Q: The target is an archaeal HTH arsR-type domain-containing protein, and the binder is a 71-residue minibinder.

Target: MESAMREKDISRLLTDEYAERILVATQTEPRSVQEISDRYNIPIAACYRKIHELEEAGFLKVAEIVTTPKGKTMKLYRSLLKSAVLVYEDGTFRVKFDFDYEKDINGKWIELNSSNGS

Starting binder: MKLKLIGVKEFEEGGVYFKIIYYYDEDENVYIIRVYARDKKGNPARLILSYPANTPNPDKFIKIKVINSSQ

Structure prediction before any mutation:
Amino acid sequence: MESAMREKDISRLLTDEYAERILVATQTEPRSVQEISDRYNIPIAACYRKIHELEEAGFLKVAEIVTTPKGKTMKLYRSLLKSAVLVYEDGTFRVKFDFDYEKDINGKWIELNSSNGS
Amino acid sequence: MKLKLIGVKEFEEGGVYFKIIYYYDEDENVYIIRVYARDKKGNPARLILSYPANTPNPDKFIKIKVINSSQ
Repeated sequence: MESAMREKDISRLLTDEYAERILVATQTEPRSVQEISDRYNIPIAACYRKIHELEEAGFLKVAEIVTTPKGKTMKLYRSLLKSAVLVYEDGTFRVKFDFDYEKDINGKWIELNSSNGS
Repeated sequence: MKLKLIGVKEFEEGGVYFKIIYYYDEDENVYIIRVYARDKKGNPARLILSYPANTPNPDKFIKIKVINSSQ
């Protein structure tokens, strides 16, 4: 599992412009990667990568899988972000998210101490 | 993209300046909460967190605490 996200990468994701657009676009309705890419003019490869980062971080999930008339399957993604607690302590910001899940998705603390930019 | 400014909440706690801006996205019918903070005098407040919300009331979506600050 070489694709696991580090806490620093999760922090950067929370200020990423593409990530914000994807989460906004999937808050009220599930949507496919192609639909999000087209709607927000995000290059399709970047959109796939960002969606997978968000999914790995737990901010996004597959809500539906649909089959097109041509037999192609298509995943529809949804954000269910509910609330957050932001704490500043000793020069460090940390955030904990709650999600609208029925399982033990209650978040762990994520340190927001990265400002790498890229 | 049609973002409508709903409100701005600014405060300082324990030497940390916070600015919370919340918008309504008219295309997606969702609120967006952006949190900016500055913990060093002289620096601009930086975006530290952005996420969507289902209500315009930031107190229902984000709680902010400053610990070990006596300033």

How do they sit together?

A: The structures and binding effects here all come from prediction, not measurement. The binder's fifth strand pairs with the target's Ala84, Leu86 and Tyr88 through backbone hydrogen bonds. Its other strands cover the target's Leu14, Val24 and Phe93, while binder Glu28 and Arg34 form salt bridges. This design is the first baseline.

Q: Binder Arg34 forms a salt bridge with target Glu20, and Ala37 rests on target Phe93. Does Arg34→Ile + Ala37→Gln weaken binding?

A: Yes, predicted binding is far weaker, and no reliable pose emerges. Isoleucine cannot pair with an acid, and glutamine may crowd the ring, so either could be responsible.

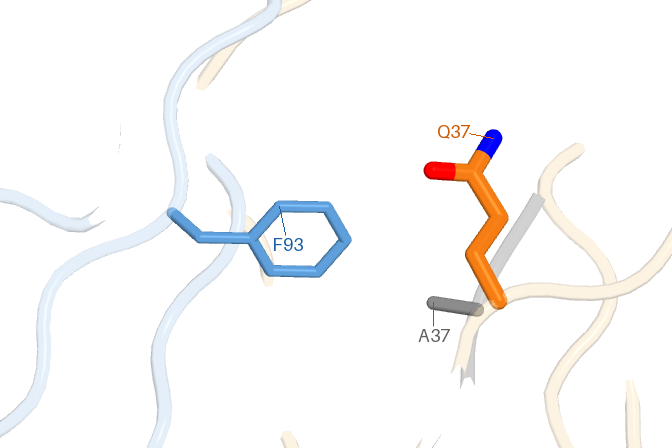
Ala37→Gln near target Phe93, overlaid on the baseline pose, with the old side chain gray, the new one orange and target residues blue. Here and below, any dashes link polar atoms that lie close in one sampled model; only those that persist from model to model count as bonds in the text.

Q: Asp39 hydrogen-bonds to target Tyr88, and Lys63 pairs with the backbone of target Ala84 and Leu86. Is Asp39→Phe + Lys63→Arg better or worse?

A: Neither; predicted binding is about equal, so the baseline stays. Phe39 lies against Tyr88 and Phe93, perhaps offsetting the lost hydrogen bond. Arg63 keeps only the Leu86 pairing.

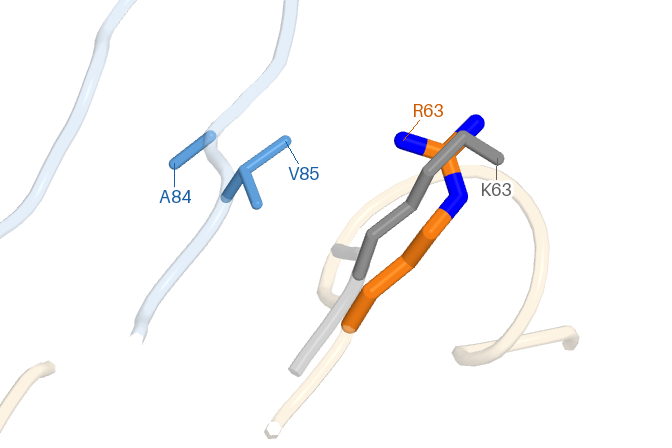
Lys63→Arg beside target Ala84 and Val85.

Q: Ile32, Leu47 and Tyr51 touch the target's Val24, Thr15 and Leu81, respectively. Does Ile32→Thr + Leu47→Met + Tyr51→Arg outperform the baseline?

A: No, it is predicted to do far worse, with no dependable pose. Threonine and arginine bring polarity to greasy contacts, a plausible cost.

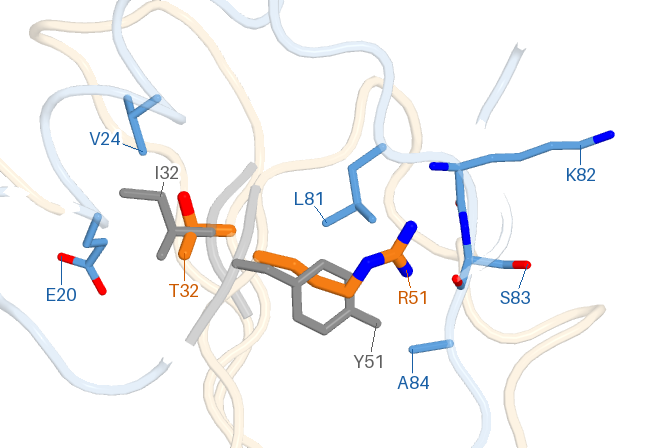
Tyr51→Arg and Ile32→Thr overlaid on the baseline pose, with target Val24, Leu81 and Lys82.

Q: Leu47 meets target Thr15, and Ile48 meets target Leu86 and Phe93. Does Leu47→Phe + Ile48→Phe compromise binding?

A: No, it is a predicted improvement and becomes the baseline. The pose shifts: Phe47 settles among the target's Leu14, Leu86, Val95, Phe97 and Leu112, and Phe48 against Leu14, Glu20 and Leu23. The rings probably fill this largely hydrophobic surface better, although binder Ser50 loses its backbone bond to Leu14.

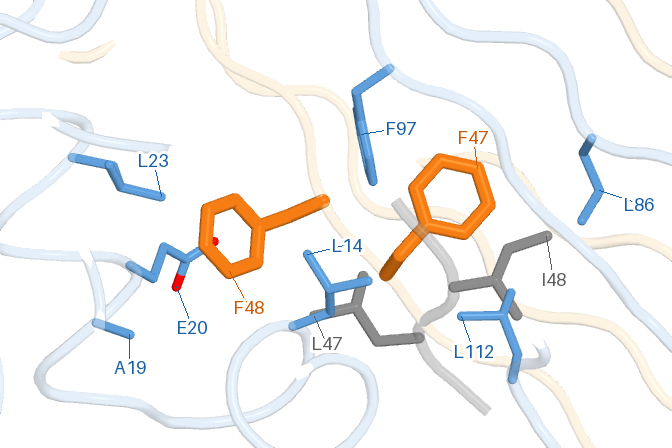
Ile48→Phe and Leu47→Phe near target Leu14, Leu23, Leu86 and Phe97, with the old binder overlaid on the new pose.

Q: Val16 touches target Tyr88 and Phe93, Lys63 pairs with the target strand, and Val66 grazes Tyr88. Would Val16→Phe + Lys63→Met + Val66→Ile hold more firmly?

A: No, far less firmly in the prediction. Phe16 loses Phe93, but Met63 keeps the pairing and Ile66 sits against Tyr88. The contacts do not explain so large a drop.

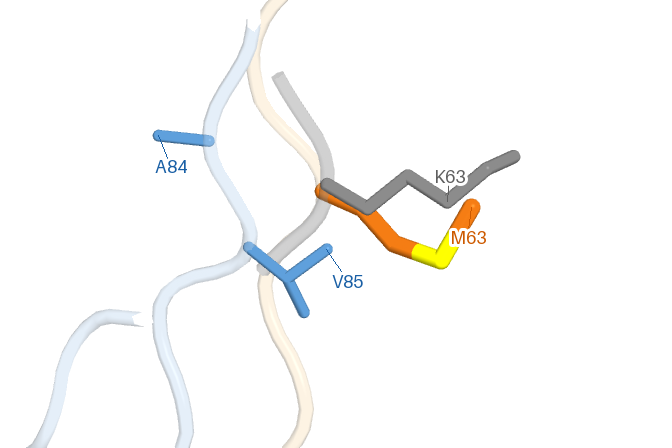
Lys63→Met beside target Ala84 and Val85.

Q: Asn29 skims target Thr28, Arg46 rests on target Thr15, and Phe61 touches target Lys82 and bonds to Ala84's backbone. What does Asn29→Lys + Arg46→Tyr + Phe61→Tyr do to affinity?

A: It raises predicted affinity, and all three mutations carry forward. Tyr61 moves from Lys82 to Ser83, while Lys29 and Tyr46 keep the same partners. Nearby packing rearranges, but no clear cause stands out.

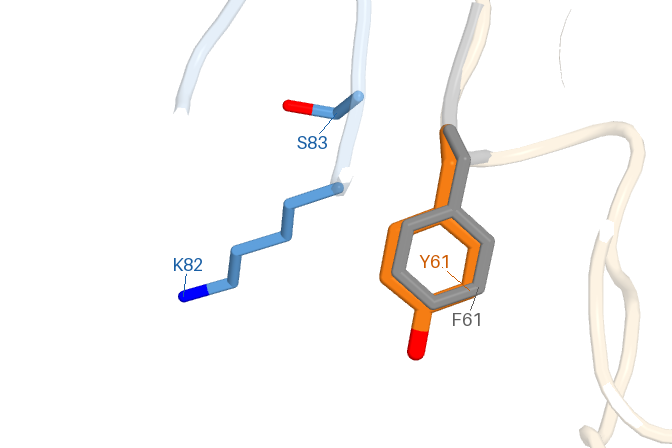
Phe61→Tyr beside target Lys82 and Ser83.

Q: Arg34 pairs with target Glu20, Ala37 touches target Phe93, and Ala45 touches Phe93 and Leu112. Does Arg34→Ala + Ala37→Gly + Ala45→Ser make a weaker binder?

A: Yes, a far weaker one by prediction. The salt bridge disappears, and Gly37 and Ser45 only brush Phe93. Both losses may matter, and glycine can also loosen a strand.

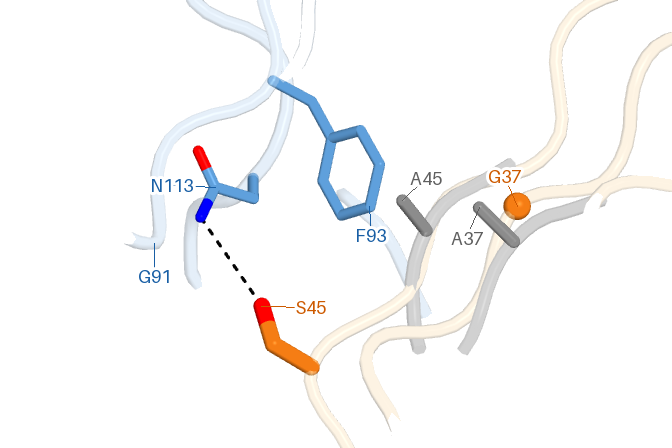
Ala45→Ser and Ala37→Gly near target Phe93 and Asn113, with the old binder overlaid on the new pose.

Q: Glu28 forms salt bridges with target Arg31 and Arg39, hydrogen-bonds to Tyr40 and touches Val24. Val30 meets target Gln27, and Val66 meets Tyr88. Is Glu28→Ser + Val30→Ile + Val66→Ala better or worse?

A: Worse, as modelled. Ile30 adds contact with the target's Val24 and Thr28, but Ser28 and Ala66 hardly reach their partners. The shorter side chains probably give up more than isoleucine adds.

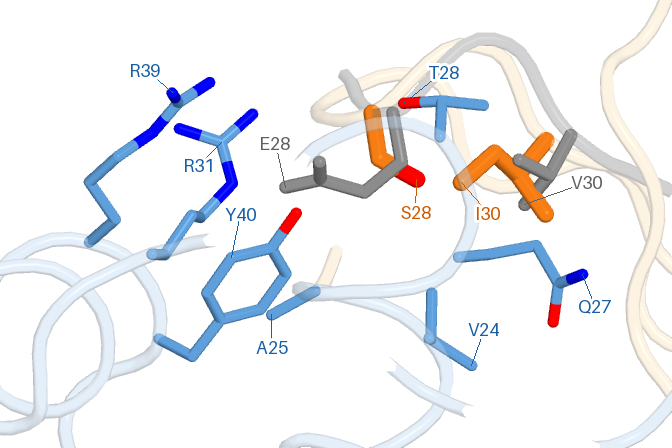
Glu28→Ser and Val30→Ile with target Val24, Gln27, Arg31, Arg39 and Tyr40.

Q: Phe18 lies on target Leu86, Ser50 hydrogen-bonds to target Gln27, and Val66 touches Tyr88. Does Phe18→His + Ser50→Arg + Val66→Trp outperform the baseline?

A: No, the prediction is far worse and yields no trustworthy pose. Arginine and tryptophan may be too bulky here, or histidine too polar for Leu86.

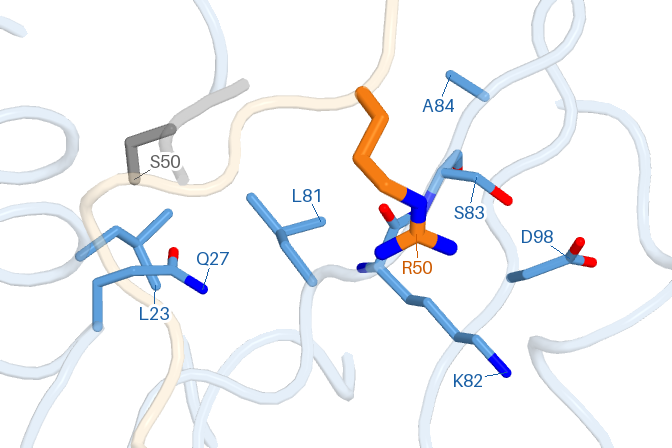
Ser50→Arg overlaid on the baseline pose, near target Leu23, Gln27 and Leu81.

Q: Asp39 hydrogen-bonds to target Tyr88 and touches Phe93, Pro44 grazes target Phe93, Leu112 and Asn113, and Lys65 pairs with the target strand. Does Asp39→Leu + Pro44→Ile + Lys65→Glu compromise binding?

A: Yes, predicted binding falls. Leu39 retains only packing against Tyr88, Ile44 just skims Asn113, and Glu65 keeps the pairing. Phenylalanine at 39 also lacks the hydrogen bond without evident cost, so thinner packing or the charge reversal seems likelier.

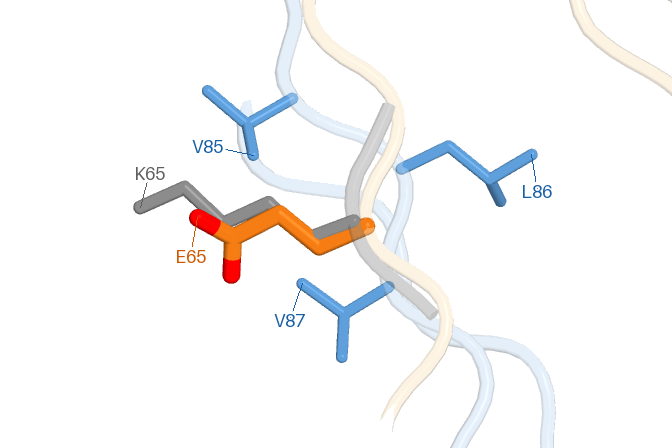
Lys65→Glu beside target Val85, Leu86 and Val87.

Q: Asp25 brushes target Val24, Ser50 hydrogen-bonds to target Gln27, and Tyr51 bonds to the backbone of target Lys82. Would Asp25→Val + Ser50→Val + Tyr51→Phe hold more firmly?

A: Yes, it is expected to, and it becomes the baseline. Val25 rests on Val24, and Val50 covers target Leu23, Val24 and Gln27 while keeping its backbone bond. Phe51 lies along Leu81, Lys82 and Ser83. Together they seem to trade polar groups for better nonpolar packing.

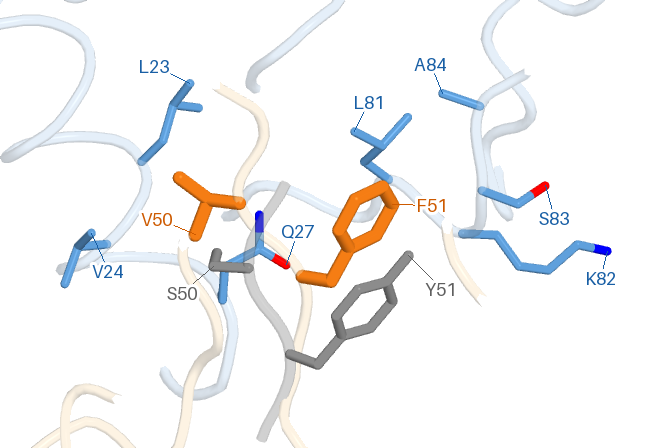
Ser50→Val and Tyr51→Phe with target Leu23, Val24, Gln27, Leu81, Lys82 and Ser83.

Q: Glu28 reaches target Arg31 and Arg39, and Phe51 spans target Leu81 to Ser83. What does Glu28→Asp + Phe51→Tyr do to affinity?

A: It reduces predicted affinity. The shorter Asp28 keeps Arg39 but misses Arg31, and Tyr51 touches only Leu81. The added hydroxyl may disturb the ring's fit, though this round cannot separate the two mutations.

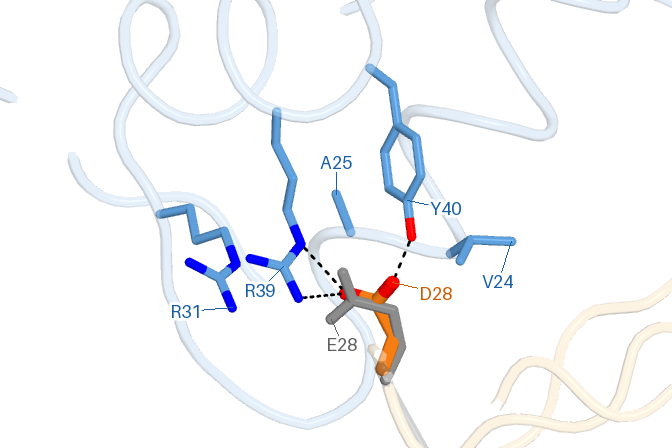
Glu28→Asp with target Val24, Arg31, Arg39 and Tyr40.

Q: Val50 covers target Leu23, Val24 and Gln27, while Ile67 touches target Val87 and Glu89 and pairs with Tyr88. Does Val50→Leu + Ile67→Lys weaken binding?

A: Yes, in the model it does. Lys67 keeps its contacts, but Leu50 loses the backbone bond to Gln27, and binder Phe47 and Phe48 lose target Leu14 and Leu13, respectively. The longer leucine may nudge its strand out of place.

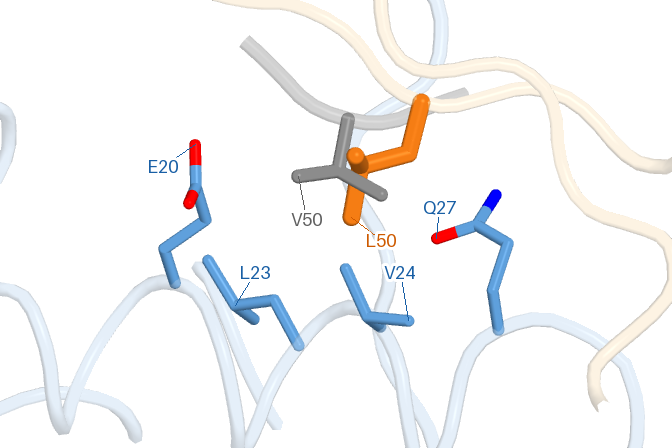
Val50→Leu with target Glu20, Leu23, Val24 and Gln27.

Q: Met1 rests on target Arg21, Val24 and Tyr40, Glu28 has its salt bridges, and Lys63 pairs with the target strand. Is Met1→Arg + Glu28→Asn + Lys63→His better or worse?

A: Neither; computed binding is about level, and the baseline stands. Arg1 sits near the like-charged Arg21, and His63 keeps the pairing. Asn28 loses the salt bridges but still holds target Val24, Thr28 and Tyr40, suggesting that charge at 28 is dispensable.

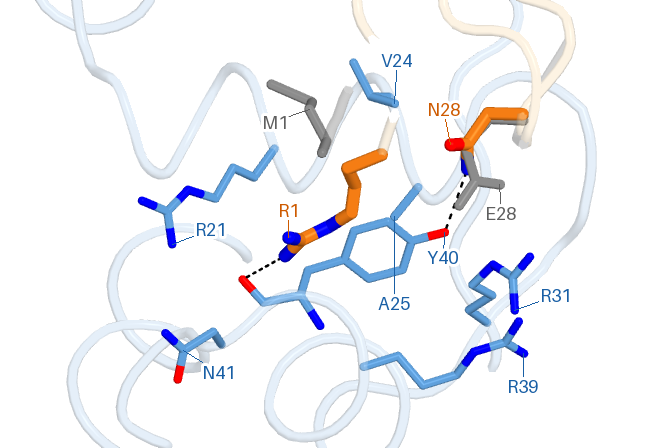
Glu28→Asn and Met1→Arg with target Arg21, Val24, Arg31, Arg39 and Tyr40.

Q: Ala45 touches target Phe93, and Phe51 spans target Leu81 to Ser83. Does Ala45→Pro + Phe51→Tyr outperform the baseline?

A: No, it is predicted to fall far short. Pro45 still touches Phe93, but proline lacks a backbone NH and may distort the strand. Tyr51 again loses Lys82, adding to the suspicion that the hydroxyl is unhelpful.

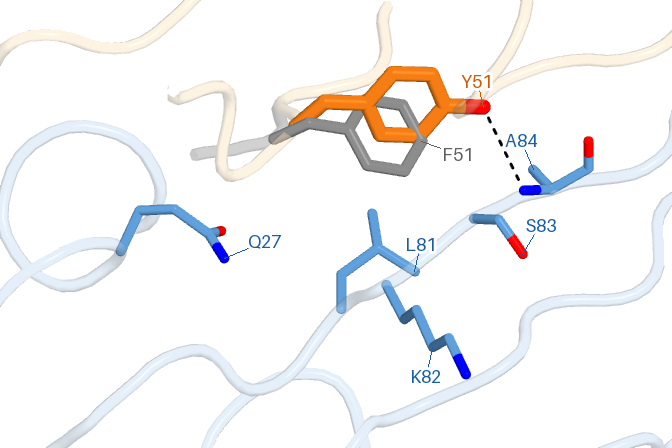
Phe51→Tyr with target Gln27, Leu81, Lys82 and Ser83.

Q: Arg38 grazes target Phe93, Phe47 touches target Leu14, Leu86 and Leu112, and Tyr61 bonds to Ala84's backbone. Does Arg38→Glu + Phe47→Leu + Tyr61→Phe compromise binding?

A: No, it roughly matches the baseline in the prediction, without replacing it. Leu47 swaps Leu86 for Val95, while Glu38 and Phe61 keep the same contacts. Position 47 apparently needs hydrophobic bulk, though not necessarily a ring.

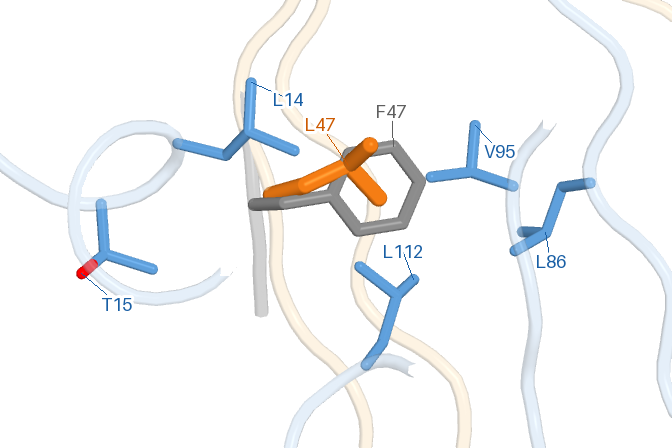
Phe47→Leu with target Leu14, Leu86, Val95 and Leu112.

Q: Ile32 lies on target Glu20 and Val24, and Pro44 skims target Asn113. Would Ile32→Trp + Pro44→Gln hold more firmly?

A: No, the modelled hold is weaker. Trp32 hydrogen-bonds to Glu20 but leaves Val24, and Gln44 bonds to target Ser114. These probably exposed bonds may not repay the lost packing or proline's rigidity.

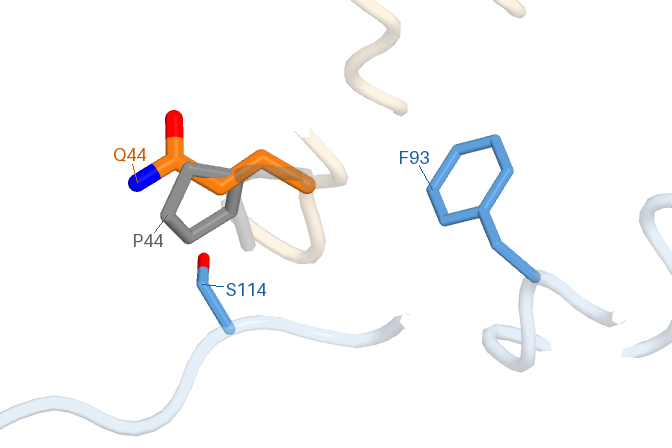
Pro44→Gln near target Phe93 and Ser114.

Q: Which design is best overall?

A: The one carrying Asp25→Val + Asn29→Lys + Arg46→Tyr + Leu47→Phe + Ile48→Phe + Ser50→Val + Tyr51→Phe + Phe61→Tyr. It is predicted to bind far better than the start, with a confidently modelled interface.

Final binder: MKLKLIGVKEFEEGGVYFKIIYYYVEDEKVYIIRVYARDKKGNPAYFFLVFPANTPNPDKYIKIKVINSSQ

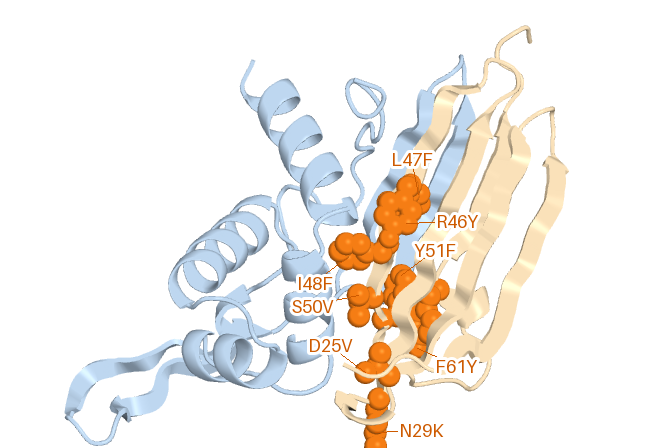
The whole final complex, with the target pale blue, the binder pale orange and side chains that differ from the start as orange spheres.

Q: What does this target want from a binder?

A: The predictions favor a paired strand edge beside well-fitted hydrophobic packing. Binder residues 61, 63, 65 and 67 bond to the backbone of target Ala84, Leu86 and Tyr88, with some freedom of side chain at 61 and 63.

For the core, they favor Phe48 against target Leu14 and Leu23, phenylalanine or leucine at 47, and Phe51 along target Leu81. Compact nonpolar side chains at 25, 30, 32 and 50 suit target Val24, as alanines at 37 and 45 suit target Phe93. Arg34 is worth keeping opposite target Glu20, and position 28 suits glutamate or asparagine reaching target Tyr40.

The predictions argue against removing Arg34, enlarging 32 or 50, putting serine or proline at 45, and adding polarity at 51. Because the mutations come in groups, these individual preferences remain inferences.